This notebook follows a nanobody against Txe, a plasmid-encoded bacterial toxin that forms one half of a toxin-antitoxin pair. Everything here is computed, not measured: the structures are modelled, and each outcome is a prediction of binding taken from a model's interface score.

Target, Txe: MIEIFWGDYFKKRYKKWFQKNQNLANIFEMRVTEFSTNPFNPVLKTHSLSGRLSGCWAFRINYKFRIIFRFLDENKTKVQLIDIGSHGEVY

Starting design: QVQLAESGGGLVQAGGSLRLSCAASGRISSLSVMGWFRQAPGKERDFVAGIDLAIDFTYYADSVKGRFTITRDNYKNTLYLQMDSLKPEDTAVYYCKGLNLGVGGSYVYEVWGQGTLVTVSS

Residues are numbered straight along each chain, not by an antibody scheme. The binder's CDR2 lies against target helices. Its D52 hydrogen-bonds to the target's Y14, I55 rests on K15 and F18, F57 covers F18 and Q22, and Y59 packs against F18, A25 and E29 while hydrogen-bonding to E29. From CDR1, V33 also meets E29, and framework residue F47 touches N26.

CDR3 reaches the target's edge strand and a second helix. The backbone of L101 bonds to W6, and its side chain sits on E29 and V32. V103 covers W6, S106 pairs backbone to backbone with I4, Y107 packs on M1, I2 and E3, and V108 rests on T33 and S36. L99 adds a contact with E29.

Each mutant is built on the baseline, the best design so far, and its mutations are carried forward only if it outscores that baseline.

## Mutant 1: G to H at position 105

The mutation is G to H at position 105 in CDR3. This glycine only brushes the target's E3, I4 and F5.

The mutant is inferior by the score, and the baseline stands. H105 packs on F5, but the neighboring S106 loses its backbone pairing with I4. The larger side chain probably crowds a tight stretch of loop.

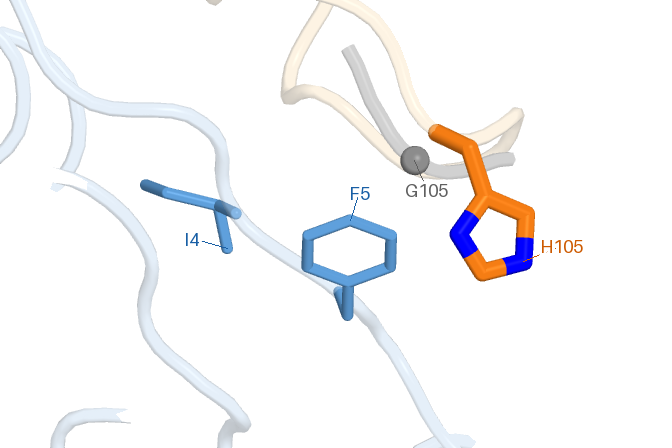
Close-up of G to H at position 105, with the old side chain gray, the new one orange, and target residues I4 and F5 blue. Here and below, any dashes link polar atoms that lie close in one sampled model; some don't hold up in repeat predictions, and the text doesn't count them.

## Mutant 2: Y to Q at position 59

The mutation is Y to Q at position 59 in CDR2. The tyrosine packs on the target's F18, A25 and E29 and hydrogen-bonds to E29.

Predicted affinity is lower, so Y59 stays. Q59 makes only faint contact with Q22 and A25, and the binder's F47 lets go of N26. Glutamine has no aromatic ring to cover this patch, which likely explains the loss.

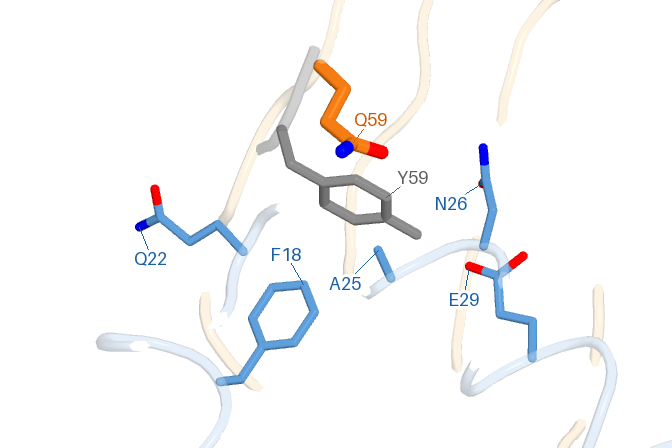
Close-up of Y to Q at position 59, with target residues F18, Q22, A25, N26 and E29.

## Mutant 3: S to N at position 106

The mutation is S to N at position 106 in CDR3. The serine's contact is a backbone-to-backbone hydrogen bond with the target's I4.

This is a poorer predicted binder, and the baseline is unchanged. N106 comes near E3 and I4 without a firm contact, and the backbone bond is gone. Losing that bond is the likely cost.

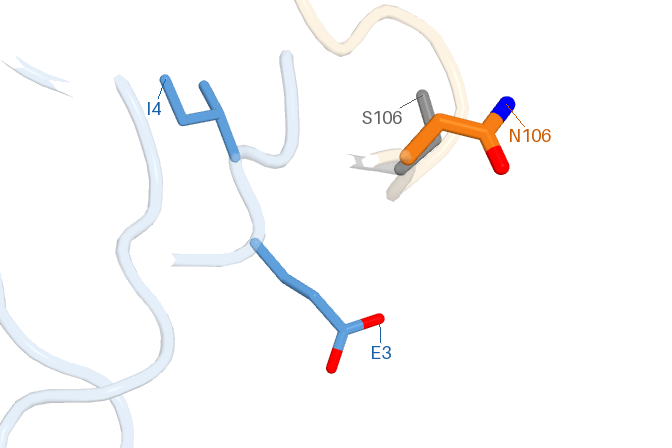
Close-up of S to N at position 106, with target residues E3 and I4.

## Mutant 4: G to R at position 105

Position 105 again, now G to R. The baseline glycine still sits lightly by the target's E3, I4 and F5.

The mutation is predicted to be harmful, and G105 is kept. The model cannot place R105 with any certainty. As with histidine, a bulky side chain seems hard to fit here.

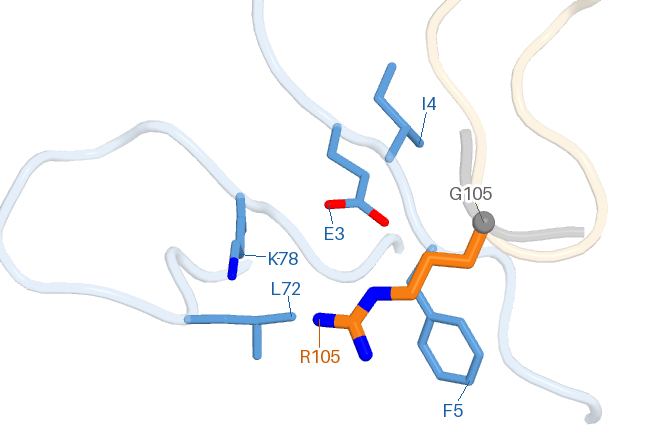
Close-up of G to R at position 105, with target residues E3, I4, F5, L72 and K78.

## Mutant 5: S to D at position 32

The mutation is S to D at position 32 in CDR1. The serine has no lasting contact with the target.

The mutant is superior by the score, and D32 joins the baseline. Yet the aspartate has no steady target contact either, so the contacts do not explain the gain.

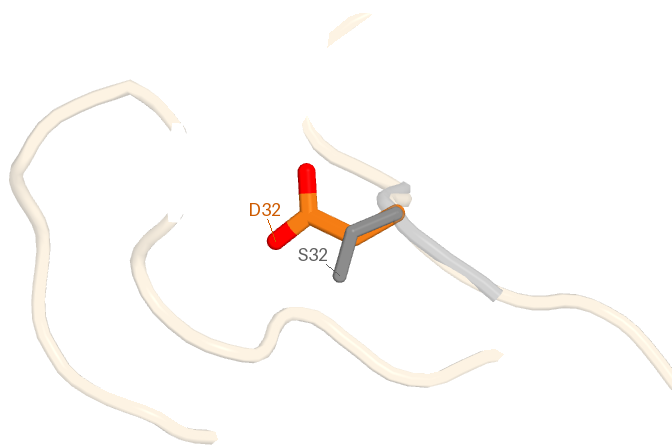
Close-up of S to D at position 32, where no target residue is close enough to be drawn.

## Mutant 6: Y to D at position 59, Y to V at position 107

Two mutations come together: Y to D at position 59 in CDR2 and Y to V at position 107 in CDR3. Y59 packs on the target's F18 and A25 and hydrogen-bonds to E29; Y107 packs on M1, I2 and E3.

Predicted affinity drops sharply, and both tyrosines stay. Neither new residue has a trustworthy position. Two aromatic rings vanish at once, and D59 would put a negative charge near the negative E29; either could contribute, and the pair cannot be separated here.

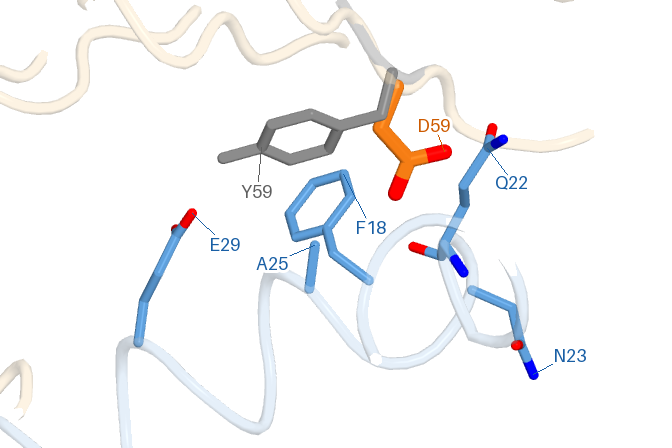
Close-up of Y to D at position 59, laid onto the earlier design's pose, with target residues F18, Q22, N23, A25 and E29.

## Mutant 7: G to N at position 102, G to E at position 105

Two CDR3 glycines change: G to N at position 102 and G to E at position 105. G102 skims the target's I4, F5 and W6, while G105 skims E3, I4 and F5.

This is a far poorer predicted binder, and both glycines remain. The model settles on no position for N102 or E105. Added bulk in a close-fitting loop is a plausible cause, though the share of each mutation is unknown.

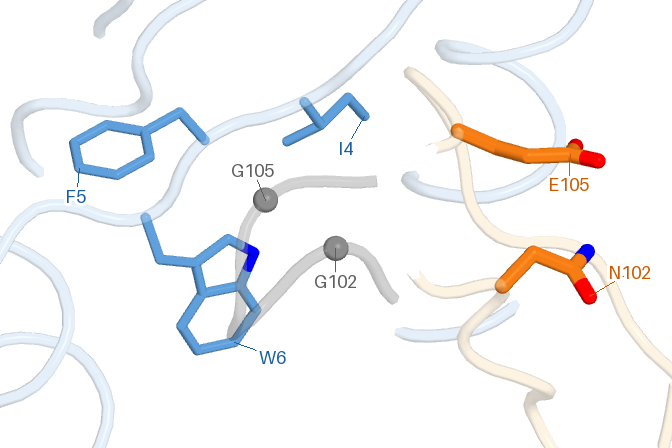
Close-up of G to N at position 102 and G to E at position 105, laid onto the earlier design's pose, with target residues I4, F5 and W6.

## Mutant 8: Y to K at position 59

The mutation is Y to K at position 59. The tyrosine holds F18 and A25 by packing and E29 by a hydrogen bond. A lysine could, in principle, pair its positive charge with E29.

The mutant is far inferior by the score, so Y59 remains. K59 has no reliable pose. The chance of a charge pair apparently does not make up for the missing aromatic ring.

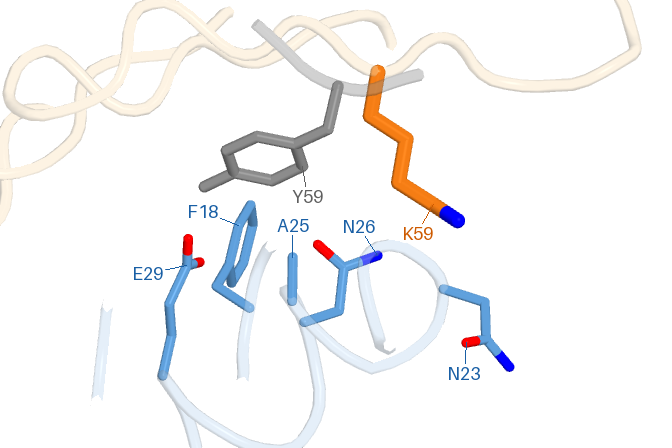
Close-up of Y to K at position 59, with target residues F18, N23, A25, N26 and E29.

## Mutant 9: D to N at position 52, L to V at position 99

The mutations are D to N at position 52 in CDR2 and L to V at position 99 in CDR3. D52 hydrogen-bonds to the target's Y14 and packs on it; L99 packs on E29.

Predicted affinity increases, and both mutations enter the baseline. N52 keeps its bond to Y14 and also reaches F18. V99 loosens its hold on E29, Y59 loses its hydrogen bond there, and the binder's K97 gains a salt bridge to the same glutamate. That pairing of opposite charges may help, but the two mutations cannot be credited separately.

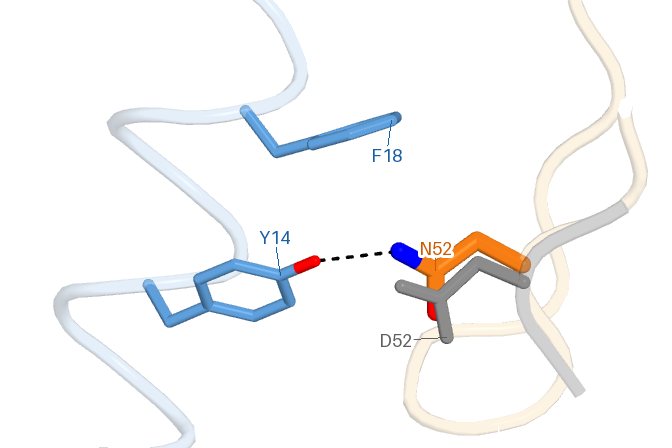
Close-up of D to N at position 52, with target residues Y14 and F18.

## Mutant 10: Y to S at position 59

The mutation is Y to S at position 59. In the new baseline the tyrosine packs on the target's F18, Q22 and A25.

Predicted affinity is lower, and Y59 holds its place. S59 has no steady target contact; F57 also loses Q19, and L101 loses F28. Serine is probably too small to cover the patch.

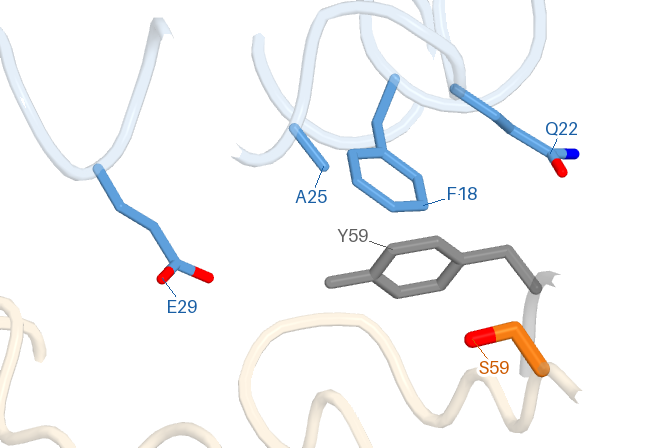
Close-up of Y to S at position 59, with target residues F18, Q22, A25 and E29.

## Mutant 11: V to H at position 108

The mutation is V to H at position 108 in CDR3. The valine packs on the target's I4, T33 and S36.

The mutation is predicted to be very harmful, and V108 stays. H108 does find contacts, packing on V32 and T33 and hydrogen-bonding to T33. Around it, however, L101 trades E29 and V32 for W6, and S106 loses its backbone bond to I4. The larger ring may push its neighbors out of place.

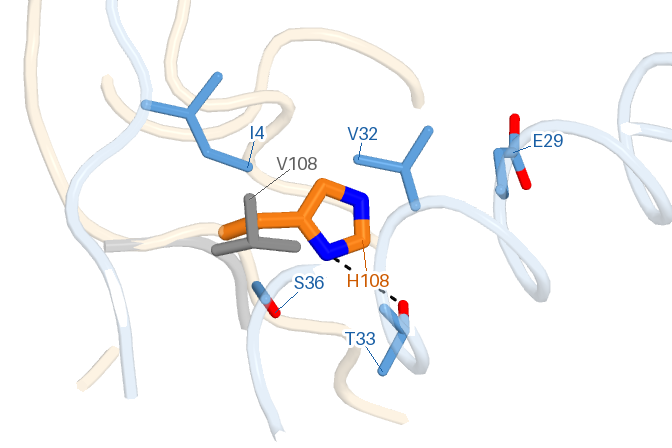
Close-up of V to H at position 108, with target residues I4, E29, V32, T33 and S36.

## Mutant 12: V to A at position 108

Position 108 again, this time V to A. The starting contacts are the same: I4, T33 and S36.

This is a better predicted binder, and A108 becomes part of the baseline. The alanine packs on V32 and T33, and its backbone hydrogen-bonds to S36. V33 and V99 now pack on E29 and L101 on W6, while Y59 gives up Q22. A smaller side chain probably lets the loop sit closer.

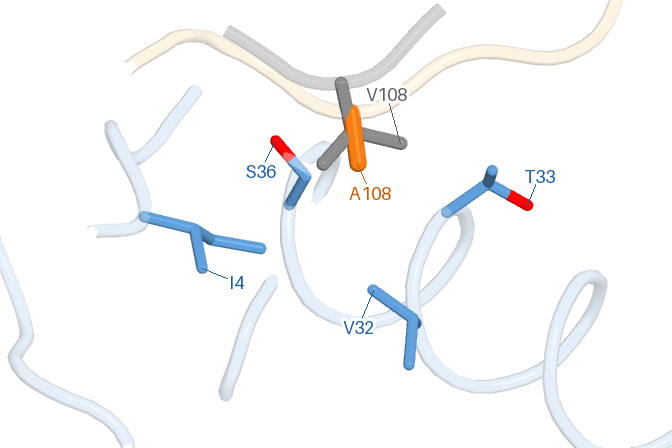
Close-up of V to A at position 108, with target residues I4, V32, T33 and S36.

## Mutant 13: I to A at position 55

The mutation is I to A at position 55 in CDR2. The isoleucine packs on the target's Y14, K15 and F18.

The mutation is predicted to be harmless but brings no gain, so I55 is retained. A55 keeps Y14 and F18 and loses K15. The binder's A54 picks up Y14, while V33 drops E29. Much of the greasy contact survives the trim, which may be why little changes.

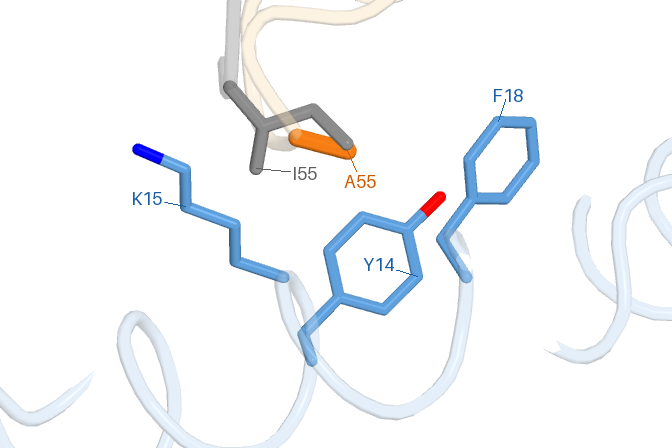
Close-up of I to A at position 55, with target residues Y14, K15 and F18.

## Mutant 14: Y to F at position 107

The mutation is Y to F at position 107 in CDR3, which removes only a hydroxyl. The tyrosine packs on the target's M1, I2 and E3.

Predicted affinity is level with the baseline, which keeps Y107. F107 packs on the same three residues, so the ring appears to matter here more than the hydroxyl.

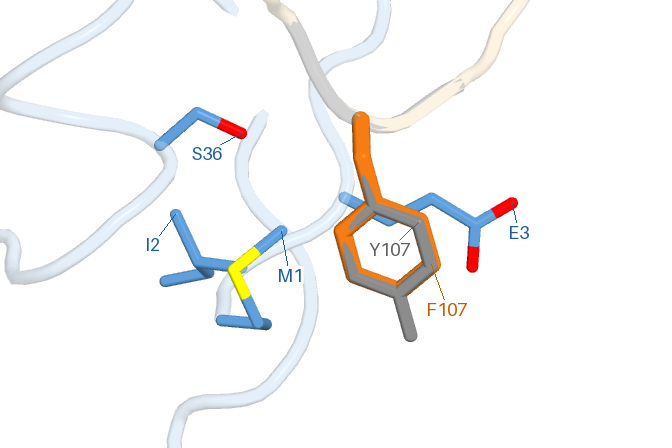
Close-up of Y to F at position 107, with target residues M1, I2, E3 and S36.

## Mutant 15: S to D at position 106

The mutation is S to D at position 106. The serine pairs with the target's I4 through the backbone.

By the score the two designs are about equal, and S106 is kept. D106 preserves the backbone bond that asparagine lost, which probably explains why this swap is tolerated.

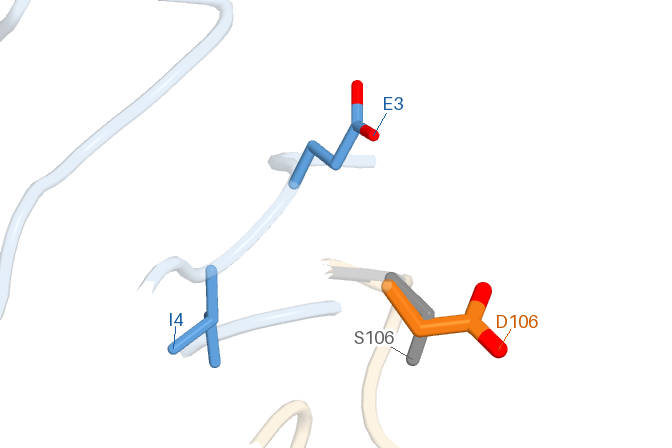
Close-up of S to D at position 106, with target residues E3 and I4.

## Mutant 16: F to W at position 57

The mutation is F to W at position 57 in CDR2. The phenylalanine packs on the target's F18 and Q22.

The mutant is neither a better nor a poorer predicted binder, and F57 stays. W57 still packs on F18, adds Q19 and hydrogen-bonds to Q22, while Y59 regains Q22. Either aromatic ring seems to cover F18 well enough.

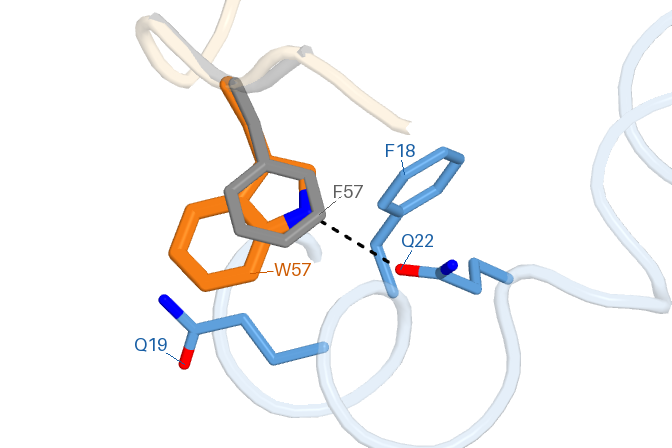
Close-up of F to W at position 57, with target residues F18, Q19 and Q22.

## Mutant 17: G to R at position 102, E to Y at position 110

Two CDR3 mutations come together: G to R at position 102 and E to Y at position 110. G102 lies lightly along the target's I4, F5 and W6. E110 packs on T33 and its side chain hydrogen-bonds to the backbone of M30, though it sits near the like-charged E29.

Predicted affinity falls steeply, and neither mutation is kept. R102 retains only a weak touch on I4. Y110 still packs on T33 but loses the bond to M30, and V33 drops E29. The lost bond and the bulk at 102 are both candidates; the pair leaves them unresolved.

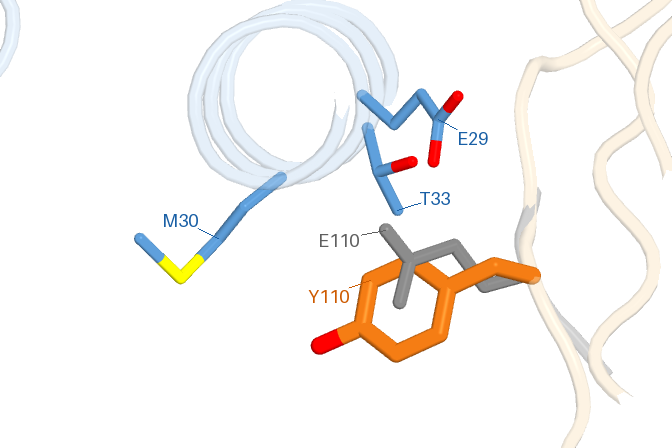
Close-up of E to Y at position 110, with target residues E29, M30 and T33.

## Mutant 18: L to Y at position 101, Y to S at position 109

The mutations are L to Y at position 101 and Y to S at position 109, both in CDR3. L101 bonds to W6 through its backbone and packs on the target's W6, F28, E29 and V32. Y109 has only a marginal contact with T33.

The mutant is much inferior by the score, and the baseline holds. Neither new side chain can be placed dependably. L101 has far more contact to lose, so a bulkier, more polar tyrosine there is the likelier problem, but Y109S is not tested alone.

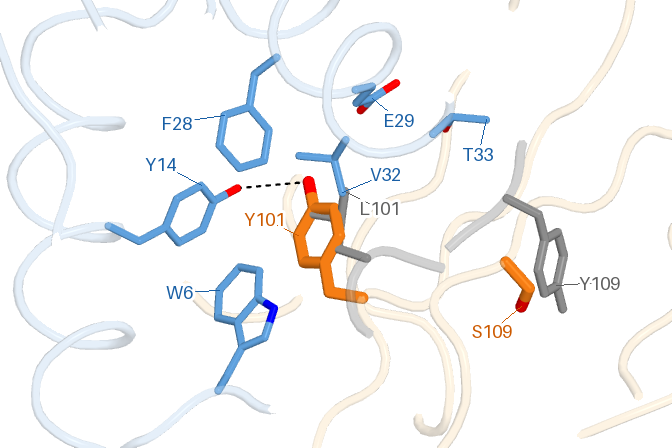
Close-up of L to Y at position 101 and Y to S at position 109, with target residues W6, Y14, F28, E29, V32 and T33.

## Mutant 19: I to P at position 55

Position 55 returns, now I to P. The isoleucine packs on the target's Y14, K15 and F18.

The mutation is predicted to be severely harmful, and I55 stays. P55 has no dependable pose. Since alanine is tolerated here, lost size alone is a poor explanation; proline's rigid backbone is the more likely one.

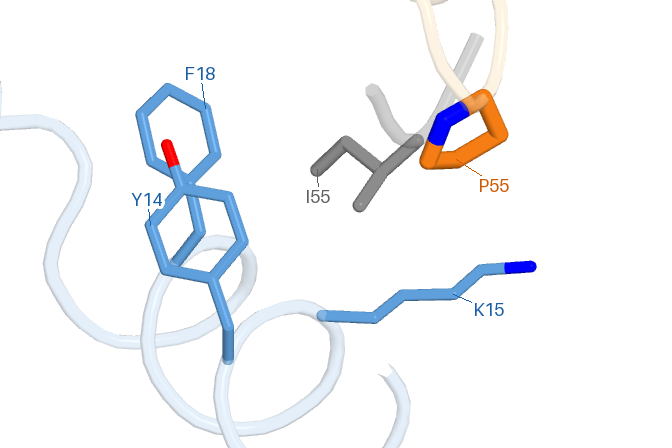
Close-up of I to P at position 55, laid onto the earlier design's pose, with target residues Y14, K15 and F18.

## The final design

The overall best is the baseline from mutant 12. It carries D32, N52, V99 and A108, and is a far better predicted binder than the starting design.

Final design: QVQLAESGGGLVQAGGSLRLSCAASGRISSLDVMGWFRQAPGKERDFVAGINLAIDFTYYADSVKGRFTITRDNYKNTLYLQMDSLKPEDTAVYYCKGVNLGVGGSYAYEVWGQGTLVTVSS

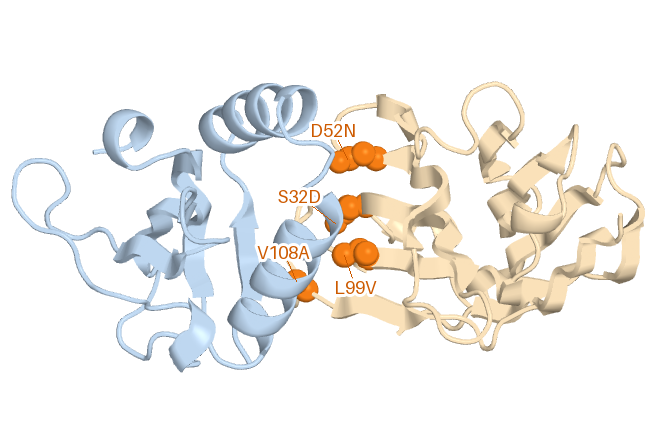
The whole final complex, with the target pale blue, the binder pale orange, and the side chains that differ from the start shown as orange spheres.

## What this target wants from a binder

The predictions favor an aromatic, greasy CDR2 over the target's F18. Position 59 wants tyrosine: glutamine, serine and lysine all score worse, and aspartate fails in a pair. Position 57 accepts phenylalanine or tryptophan. Position 55 takes isoleucine or alanine, but proline is best avoided. At 52, asparagine keeps the bond to Y14, though its gain arrives together with V99.

Along the target's strand, the backbone bond from position 106 to I4 looks worth protecting. Serine and aspartate keep it; asparagine does not. Glycine is favored at 105, where histidine and arginine each score worse. Position 107 works with tyrosine or phenylalanine, and 108 favors a small alanine over valine, with histidine much worse.

The negative E29 offers a partner for a positive side chain, as K97 shows, but lysine at 59 is not the way to reach it. Leucine at 101, glycine at 102 and glutamate at 110 are sensible to keep, with less certainty, because their replacements were tried only in pairs. Aspartate at 32 is favored too, for reasons the contacts do not reveal.